The site on the Tol-pal system-associated acyl-CoA thioesterase from Hyphomicrobiales poses a mixed chemical problem. Its strands, helices and loops set hydrophobic side chains among acidic and basic ones, so a binder has to cover nonpolar surface while compensating for any polar groups it takes out of water.

The target sequence is: MAASRYRPAEGIRAAANQFVSGRVKVSVSGSDLALTGVLDRGTHRLLARVYYADTDFSGVVYHARYLEFLERGRSDFLRLCGVHHTELHDGKHGEKIVWVVRRMEIDFRTPARIDDIITVETHVAELSGARIFMAQRLLRGEEVLVEARVEAAIIGETGRPRRFPREWVAAFLPGDRPLTS

The starting design, a 65-residue minibinder, is: MKEKEIEFKIEKRGDYLYIEFPIKYELPDGDYYDVSIRLRPKKIDEKELKNLIDFLLNKKFFFKI

Predicted complex (target, then binder):
């Protein structure tokens, strides 16, 4: 059965070569370089593919996995805004901080399925002193699958909420874009 | 087995189930936080609801941002 190319070692090498070659070809569009997504005028977009590990046997994504997709979006949004997750710098010393999510509202409108490519969108809908409200969506093409609103804060070493630095606020809310547009 | 009893609120509004979980994390100054999840009843069966609740009872999720 020489026509059957089921040799495991050759298959593994072929898959590895295709994987590397496929990644490189897709990376011409920047998929590997865009691991953290793209930030454009305060709106962050991150692509993710749905895999079997995200789904039940019917191929529908577990509800809890959407929360993980949303968290990944928030984390990379903050990273691209130049926000340090564990320290608040005030010119001389870093102060340790903890980000906390105080409230999350999620509307599960339409399920994602195995092999879907989804976009996780994140932007700041409202910023009030020590509280930040992020609006998030999971999209398949133009179809909204999930909508979320997340209220978060940073807590300093004294256990009290801290105000966001001016440079973070500028990154969250670019100058000539309306907050609620 | 010693399980924590979790109080939560379920309200049906039209075709929505609104579920609020009073999962509290005590901060150093005694403040707390909770999670509220609004669910559409046609999109979640009992098994998936149980899995979602079990996931939310893992409090470490809400300190990742």

All structures here are predicted, and each reported effect reflects a computed assessment of the interface rather than a measurement. Each round edits the incumbent, the best design so far, and is compared with it.

Round 1 introduces S36A and L52Q, and predicted binding is reduced. In the starting design, binder Ser36 on the third strand pairs its backbone with target Met104 and hydrogen-bonds to target Arg103, while Leu52 on the binder's helix rests against target His63 and Ala64. The variant cannot be placed reliably. Losing a hydroxyl or making a packing residue polar could each be responsible.

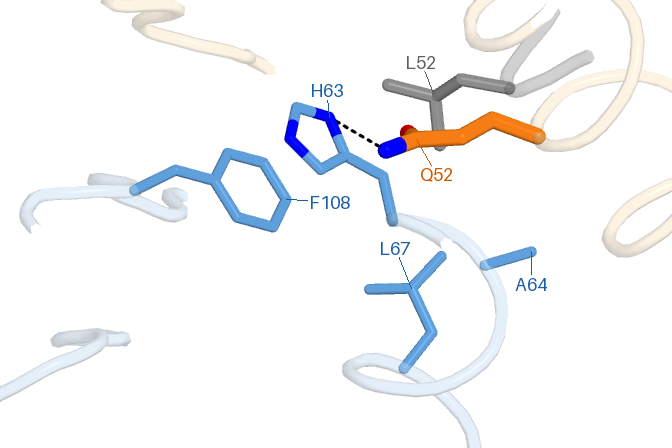
L52Q is shown near target His63, Ala64, Leu67 and Phe108, with the old side chain gray, the new one orange and target residues blue. The close-ups each come from a single predicted structure, whose polar contacts are dashed; the text follows the consensus of the predictions, so the two can differ.

With S36P and L39Y, round 2 underperforms in silico. Proline lacks the amide hydrogen that binder Ser36 can offer for strand pairing, and tyrosine adds bulk where binder Leu39 meets target Phe108. Either might disturb the strand, but the predicted complex is too uncertain to tell.

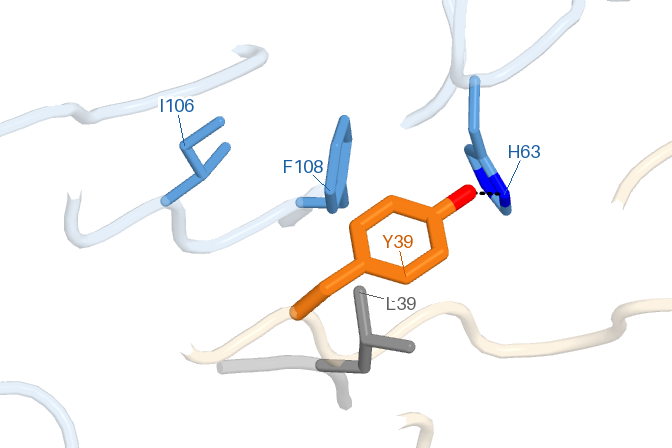
L39Y is shown with target His63, Ile106 and Phe108.

Round 3 makes F61E and F62W in the binder's C-terminal loop, leaving predicted binding essentially unchanged. Binder Phe61 lies against target Leu67 and Met104, whereas glutamate only grazes target Glu71. Binder Trp62 keeps the phenylalanine's contact with target Met104, and the backbone bond to target Val101 passes to binder Phe63. New packing elsewhere, including binder Tyr33 on target Ile155, may offset the lost ring. The starting design stays.

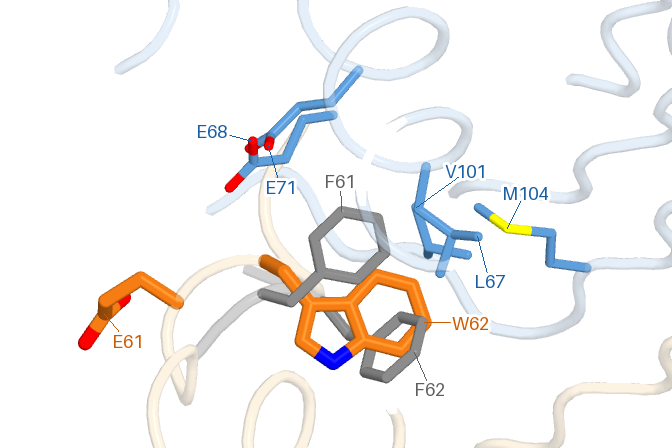
F61E and F62W are shown with target Leu67, Glu68, Glu71, Val101 and Met104.

The E48K and F62Y variant of round 4 is less likely to bind, by the model. Binder Glu48, on the helix, touches target Tyr62 and sits near the like-charged target Asp56, so lysine might be expected to relieve repulsion. Tyrosine adds a hydroxyl to the binder ring that meets target Met104. No dependable arrangement emerges, and the contacts leave the cause open.

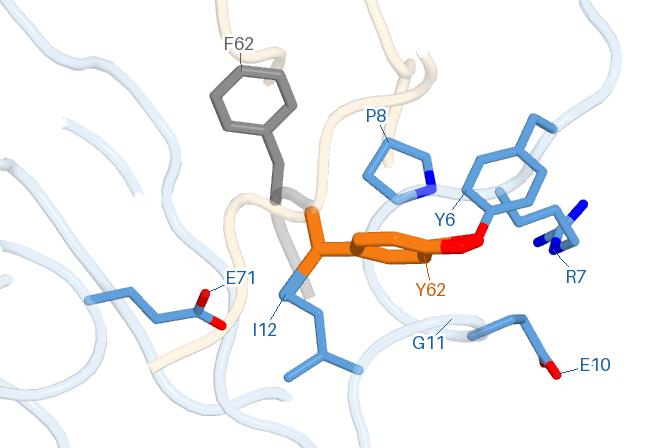
F62Y is shown with target Tyr6, Arg7, Pro8, Glu10, Gly11, Ile12 and Glu71.

Round 5 combines D34V and F55Y and is computed to be roughly neutral. Binder Asp34 on the third strand only brushes target Arg102 and Arg103, while binder Phe55 lies on the target's helical Ala64, Leu67 and Glu68. Tyrosine may preserve that ring packing, although the variant's placement is doubtful. Neither edit is kept.

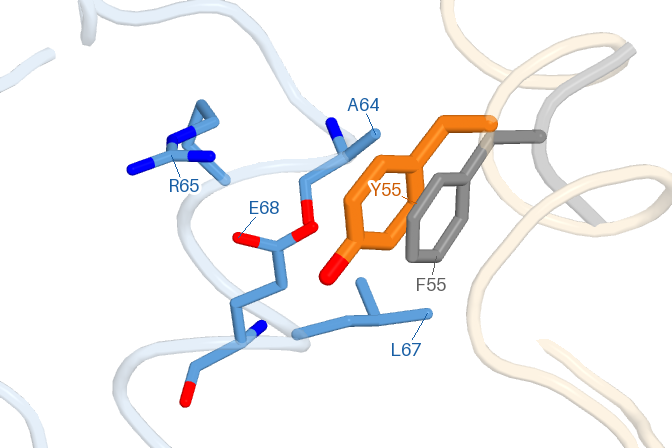
F55Y, laid onto the earlier design's pose, is shown with target Ala64, Arg65, Leu67 and Glu68.

In round 6, E20L and F62S make the modelled interaction weaker. Binder Glu20, on the second strand, has no consistent target contact, whereas serine at binder position 62 removes the ring that covers target Met104. The latter is the more direct explanation, but the edits are not separated and the new geometry is unreliable.

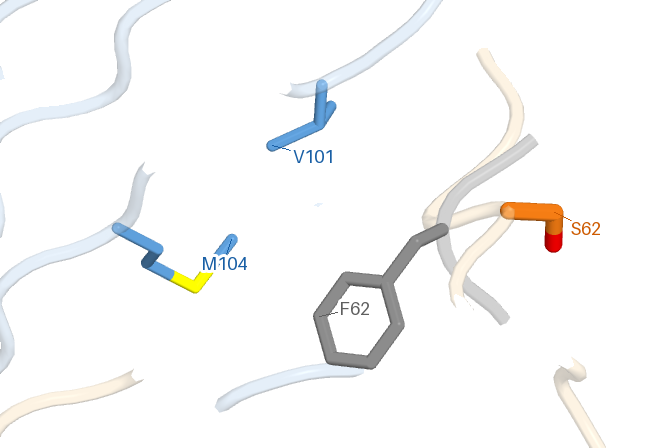
F62S is shown with target Val101 and Met104.

Round 7 places S36T and R38L on the third strand, and predicted binding is greatly improved. Binder Thr36 packs against target Arg103, to which serine had hydrogen-bonded, and its backbone now pairs with target Arg102 as well as Met104. Binder Leu38 keeps arginine's backbone pairing with target Ile106, extends it to Met104 and lies against target Glu105.

The binder shifts, forming salt bridges from its Arg40 to target Glu105 and from its Lys59 to target Glu71. Its Lys42 hydrogen-bonds to the backbone of target Arg109, and its Glu48 leaves the vicinity of target Asp56, though some packing on target His63 is lost. Threonine's preference for strands and the removal of a positive charge near target Arg103 may both encourage the fuller pairing. The two edits are carried forward in the new incumbent.

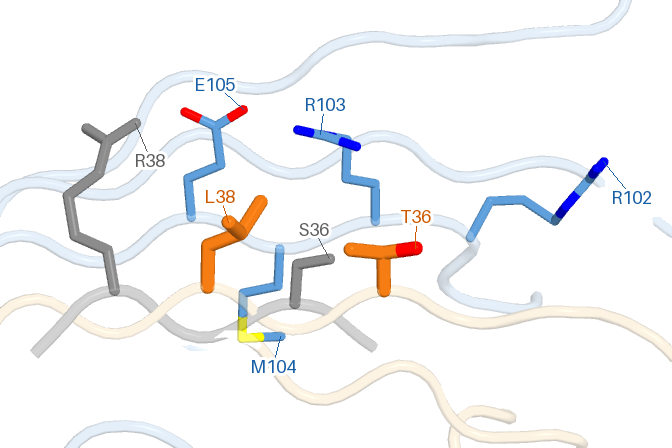
S36T and R38L are shown with target Arg102, Arg103, Met104 and Glu105, with the old binder laid onto the new pose.

Round 8, with the loop edits I44R and F62L, is computed to be strongly unfavorable. Binder Ile44 scarcely reaches target His63, while arginine packs there, forms a salt bridge with target Asp56 and bonds to the backbone of target Val61. Binder Leu62, however, loses the contacts that phenylalanine now makes with target Val98 and Val100. The binder moves, and its Phe61 and Phe63 lose backbone bonds to target Val101 and Trp99. Loosening this tail appears to outweigh the new polar contacts.

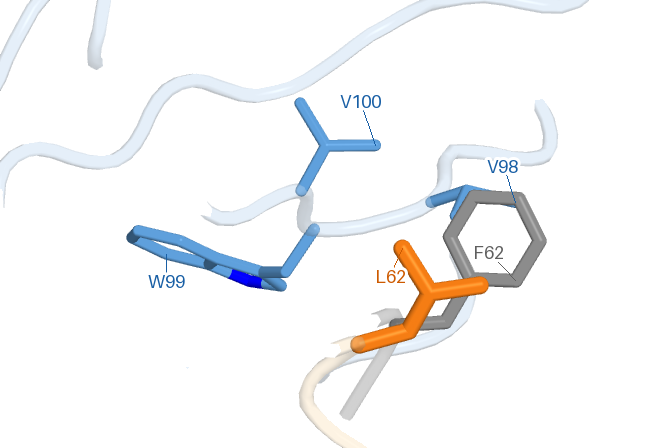
F62L is shown with target Val98, Trp99 and Val100.

The D29S and K43H variant of round 9 outperforms the incumbent in silico. Binder loop position 29 has no lasting target contact before or after, and histidine at 43, like lysine, only skims target His63. Elsewhere, binder Lys64 gains contact with target Thr86, while the tail loses some packing on target Val100 and Val101. These contacts do not clearly explain the gain. Both edits are kept.

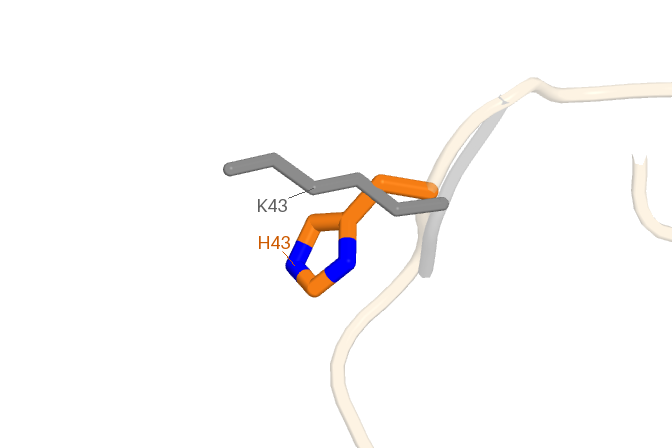
K43H is shown, with no target residue close enough to be drawn.

Round 10 introduces F55A and F62I, and the modelled interaction gets much weaker. Binder Ala55 hardly reaches target Ala64, giving up the ring's coverage of target Leu67 and Glu68, and binder Ile62 has only a glancing contact with target Val98. As the binder shifts, its Phe63 loses backbone pairing with target Trp99. The smaller side chains probably cannot fill the space that the rings occupied.

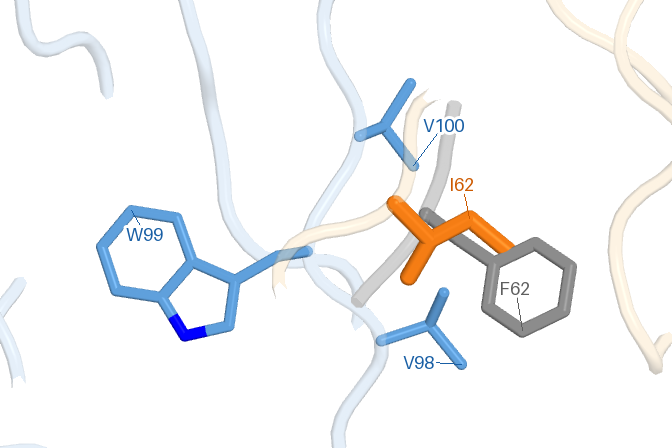
F62I is shown with target Val98, Trp99 and Val100.

After D31A and L39I in round 11, the design is less likely to bind, by the model. Alanine removes binder Asp31's marginal contact with target Gly159, and binder Ile39 meets target Ile106 and Phe108 just as leucine does. The binder nonetheless moves and loses packing on target Tyr62 and Thr86. Altered side-chain branching could contribute, but the local contacts offer no clear cause.

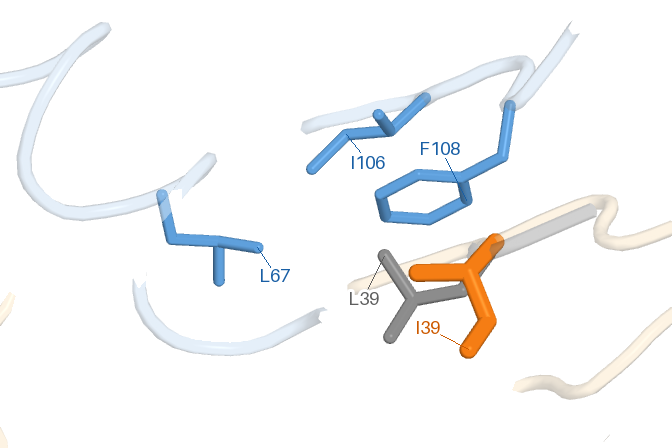
L39I is shown with target Leu67, Ile106 and Phe108.

Round 12 makes F62V and F63V, and predicted binding is reduced. Binder Val62 still touches target Val98. Binder Val63 retains both packing and backbone pairing with target Trp99, but no longer reaches target Leu78, and binder Ile65 loses its packing on target Arg79. This suggests that the tail needs side-chain reach in addition to backbone bonds.

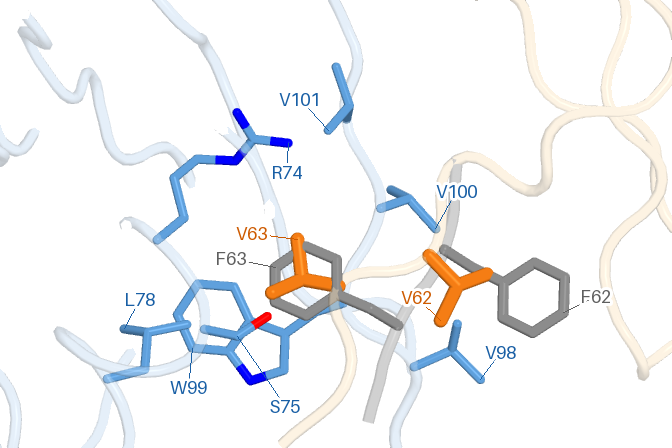
F62V and F63V are shown with target residues including Leu78, Val98, Trp99 and Val100.

With T36I and K42M, round 13 underperforms by a wide margin in silico. Binder Ile36 reproduces threonine's contacts. Binder Met42 trades lysine's hydrogen bond to the target Arg109 backbone for packing on target Phe108, Arg109 and Pro111, and its own backbone bonds to target His63. The binder shifts, breaking the salt bridge from its Arg40 to target Glu105 and losing packing through its Val35 and Pro41. Added hydrophobic contact apparently fails to repay the disturbance along the strand.

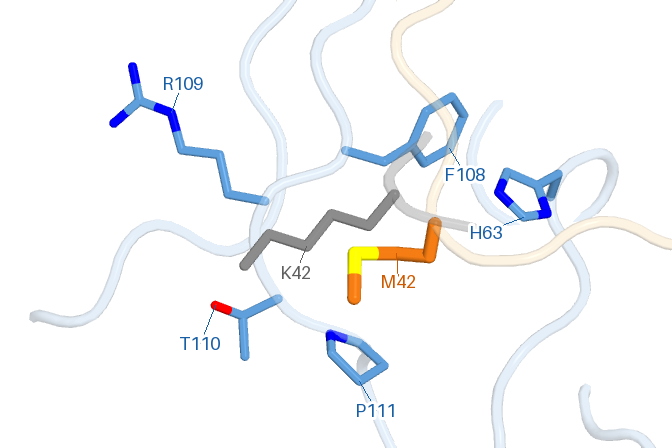
K42M is shown with target His63, Phe108, Arg109, Thr110 and Pro111.

Round 14 pairs K42D with E48Q and is computed to be highly unfavorable. The short, acidic Asp42 of the binder loses the bond to target Arg109, plausibly because it cannot donate to a backbone carbonyl as lysine can. Binder Gln48 keeps glutamate's hydrogen bonds to target His63 but loses contact with target Tyr62. Again the binder moves and its Arg40 loses the bridge to target Glu105, which points toward a role for binder Lys42 without isolating it.

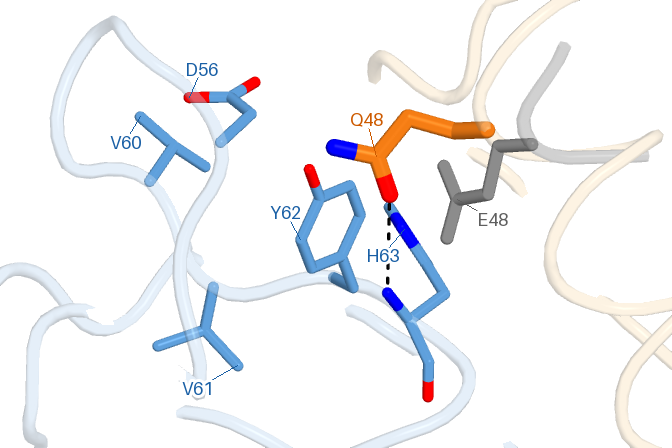
E48Q is shown with target Asp56, Val60, Val61, Tyr62 and His63, with the old binder laid onto the new pose.

In round 15, L38R and K59H weaken the modelled interaction. The restored binder Arg38 keeps the backbone pairing and forms a salt bridge with target Glu105, but it lies near the positive target Arg103, and binder Arg40 loses its own bridge to that glutamate as the pose changes. Binder His59 replaces lysine's salt bridges to target Glu68 and Glu71 with a hydrogen bond to Glu71. Both charge crowding and the loss of charge pairing may contribute.

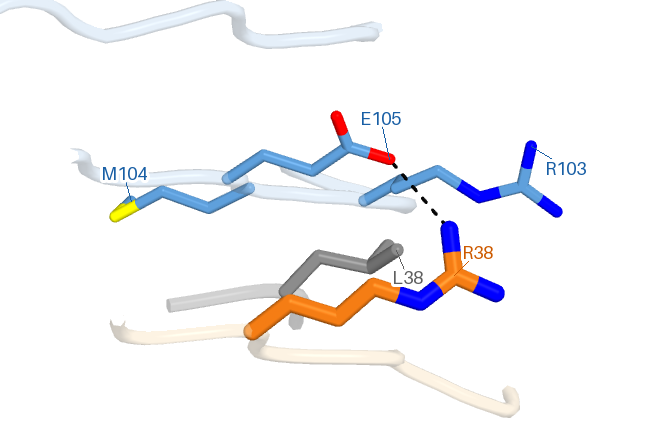
L38R is shown with target Arg103, Met104 and Glu105.

The best design overall is the incumbent from round 9, carrying D29S, S36T, R38L and K43H. Its predicted binding is greatly improved over the start, and its interface is modelled with confidence.

Its sequence is: MKEKEIEFKIEKRGDYLYIEFPIKYELPSGDYYDVTILLRPKHIDEKELKNLIDFLLNKKFFFKI

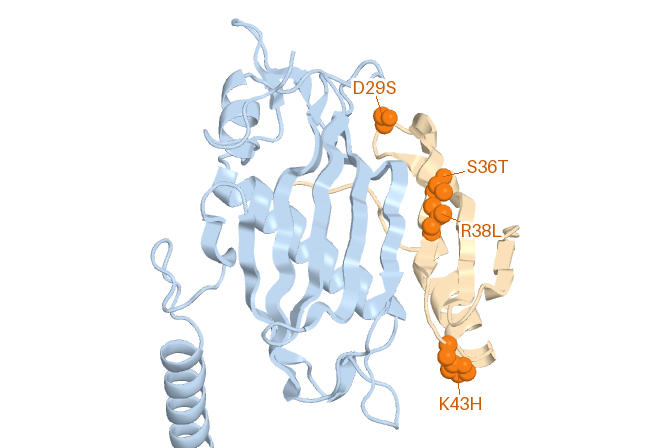
The final complex is shown with the target pale blue, the binder pale orange and side chains that differ from the start as orange spheres.

The predictions favor a binder strand that pairs along target Arg102 to Phe108, with threonine at binder position 36, uncharged leucine at 38 and leucine at 39 against target Ile106 and Phe108. They favor positive side chains where partners are available: binder Arg40 at target Glu105 and Asp107, binder Lys42 at the target Arg109 backbone, and binder Lys59 at target Glu68 and Glu71. Binder Glu48 supplies hydrogen bonds to target His63. Aromatic rings suit binder position 55, over target Ala64 and Leu67, and binder positions 62 and 63, against target Val98, Trp99 and Leu78.

Because all edits come in pairs, these preferences for single positions remain inferences. On that basis, the predictions argue against shrinking those rings, placing proline in the pairing strand, replacing binder Lys42, adding positive charge beside target Arg103, or gaining a local contact at the expense of backbone pairing elsewhere.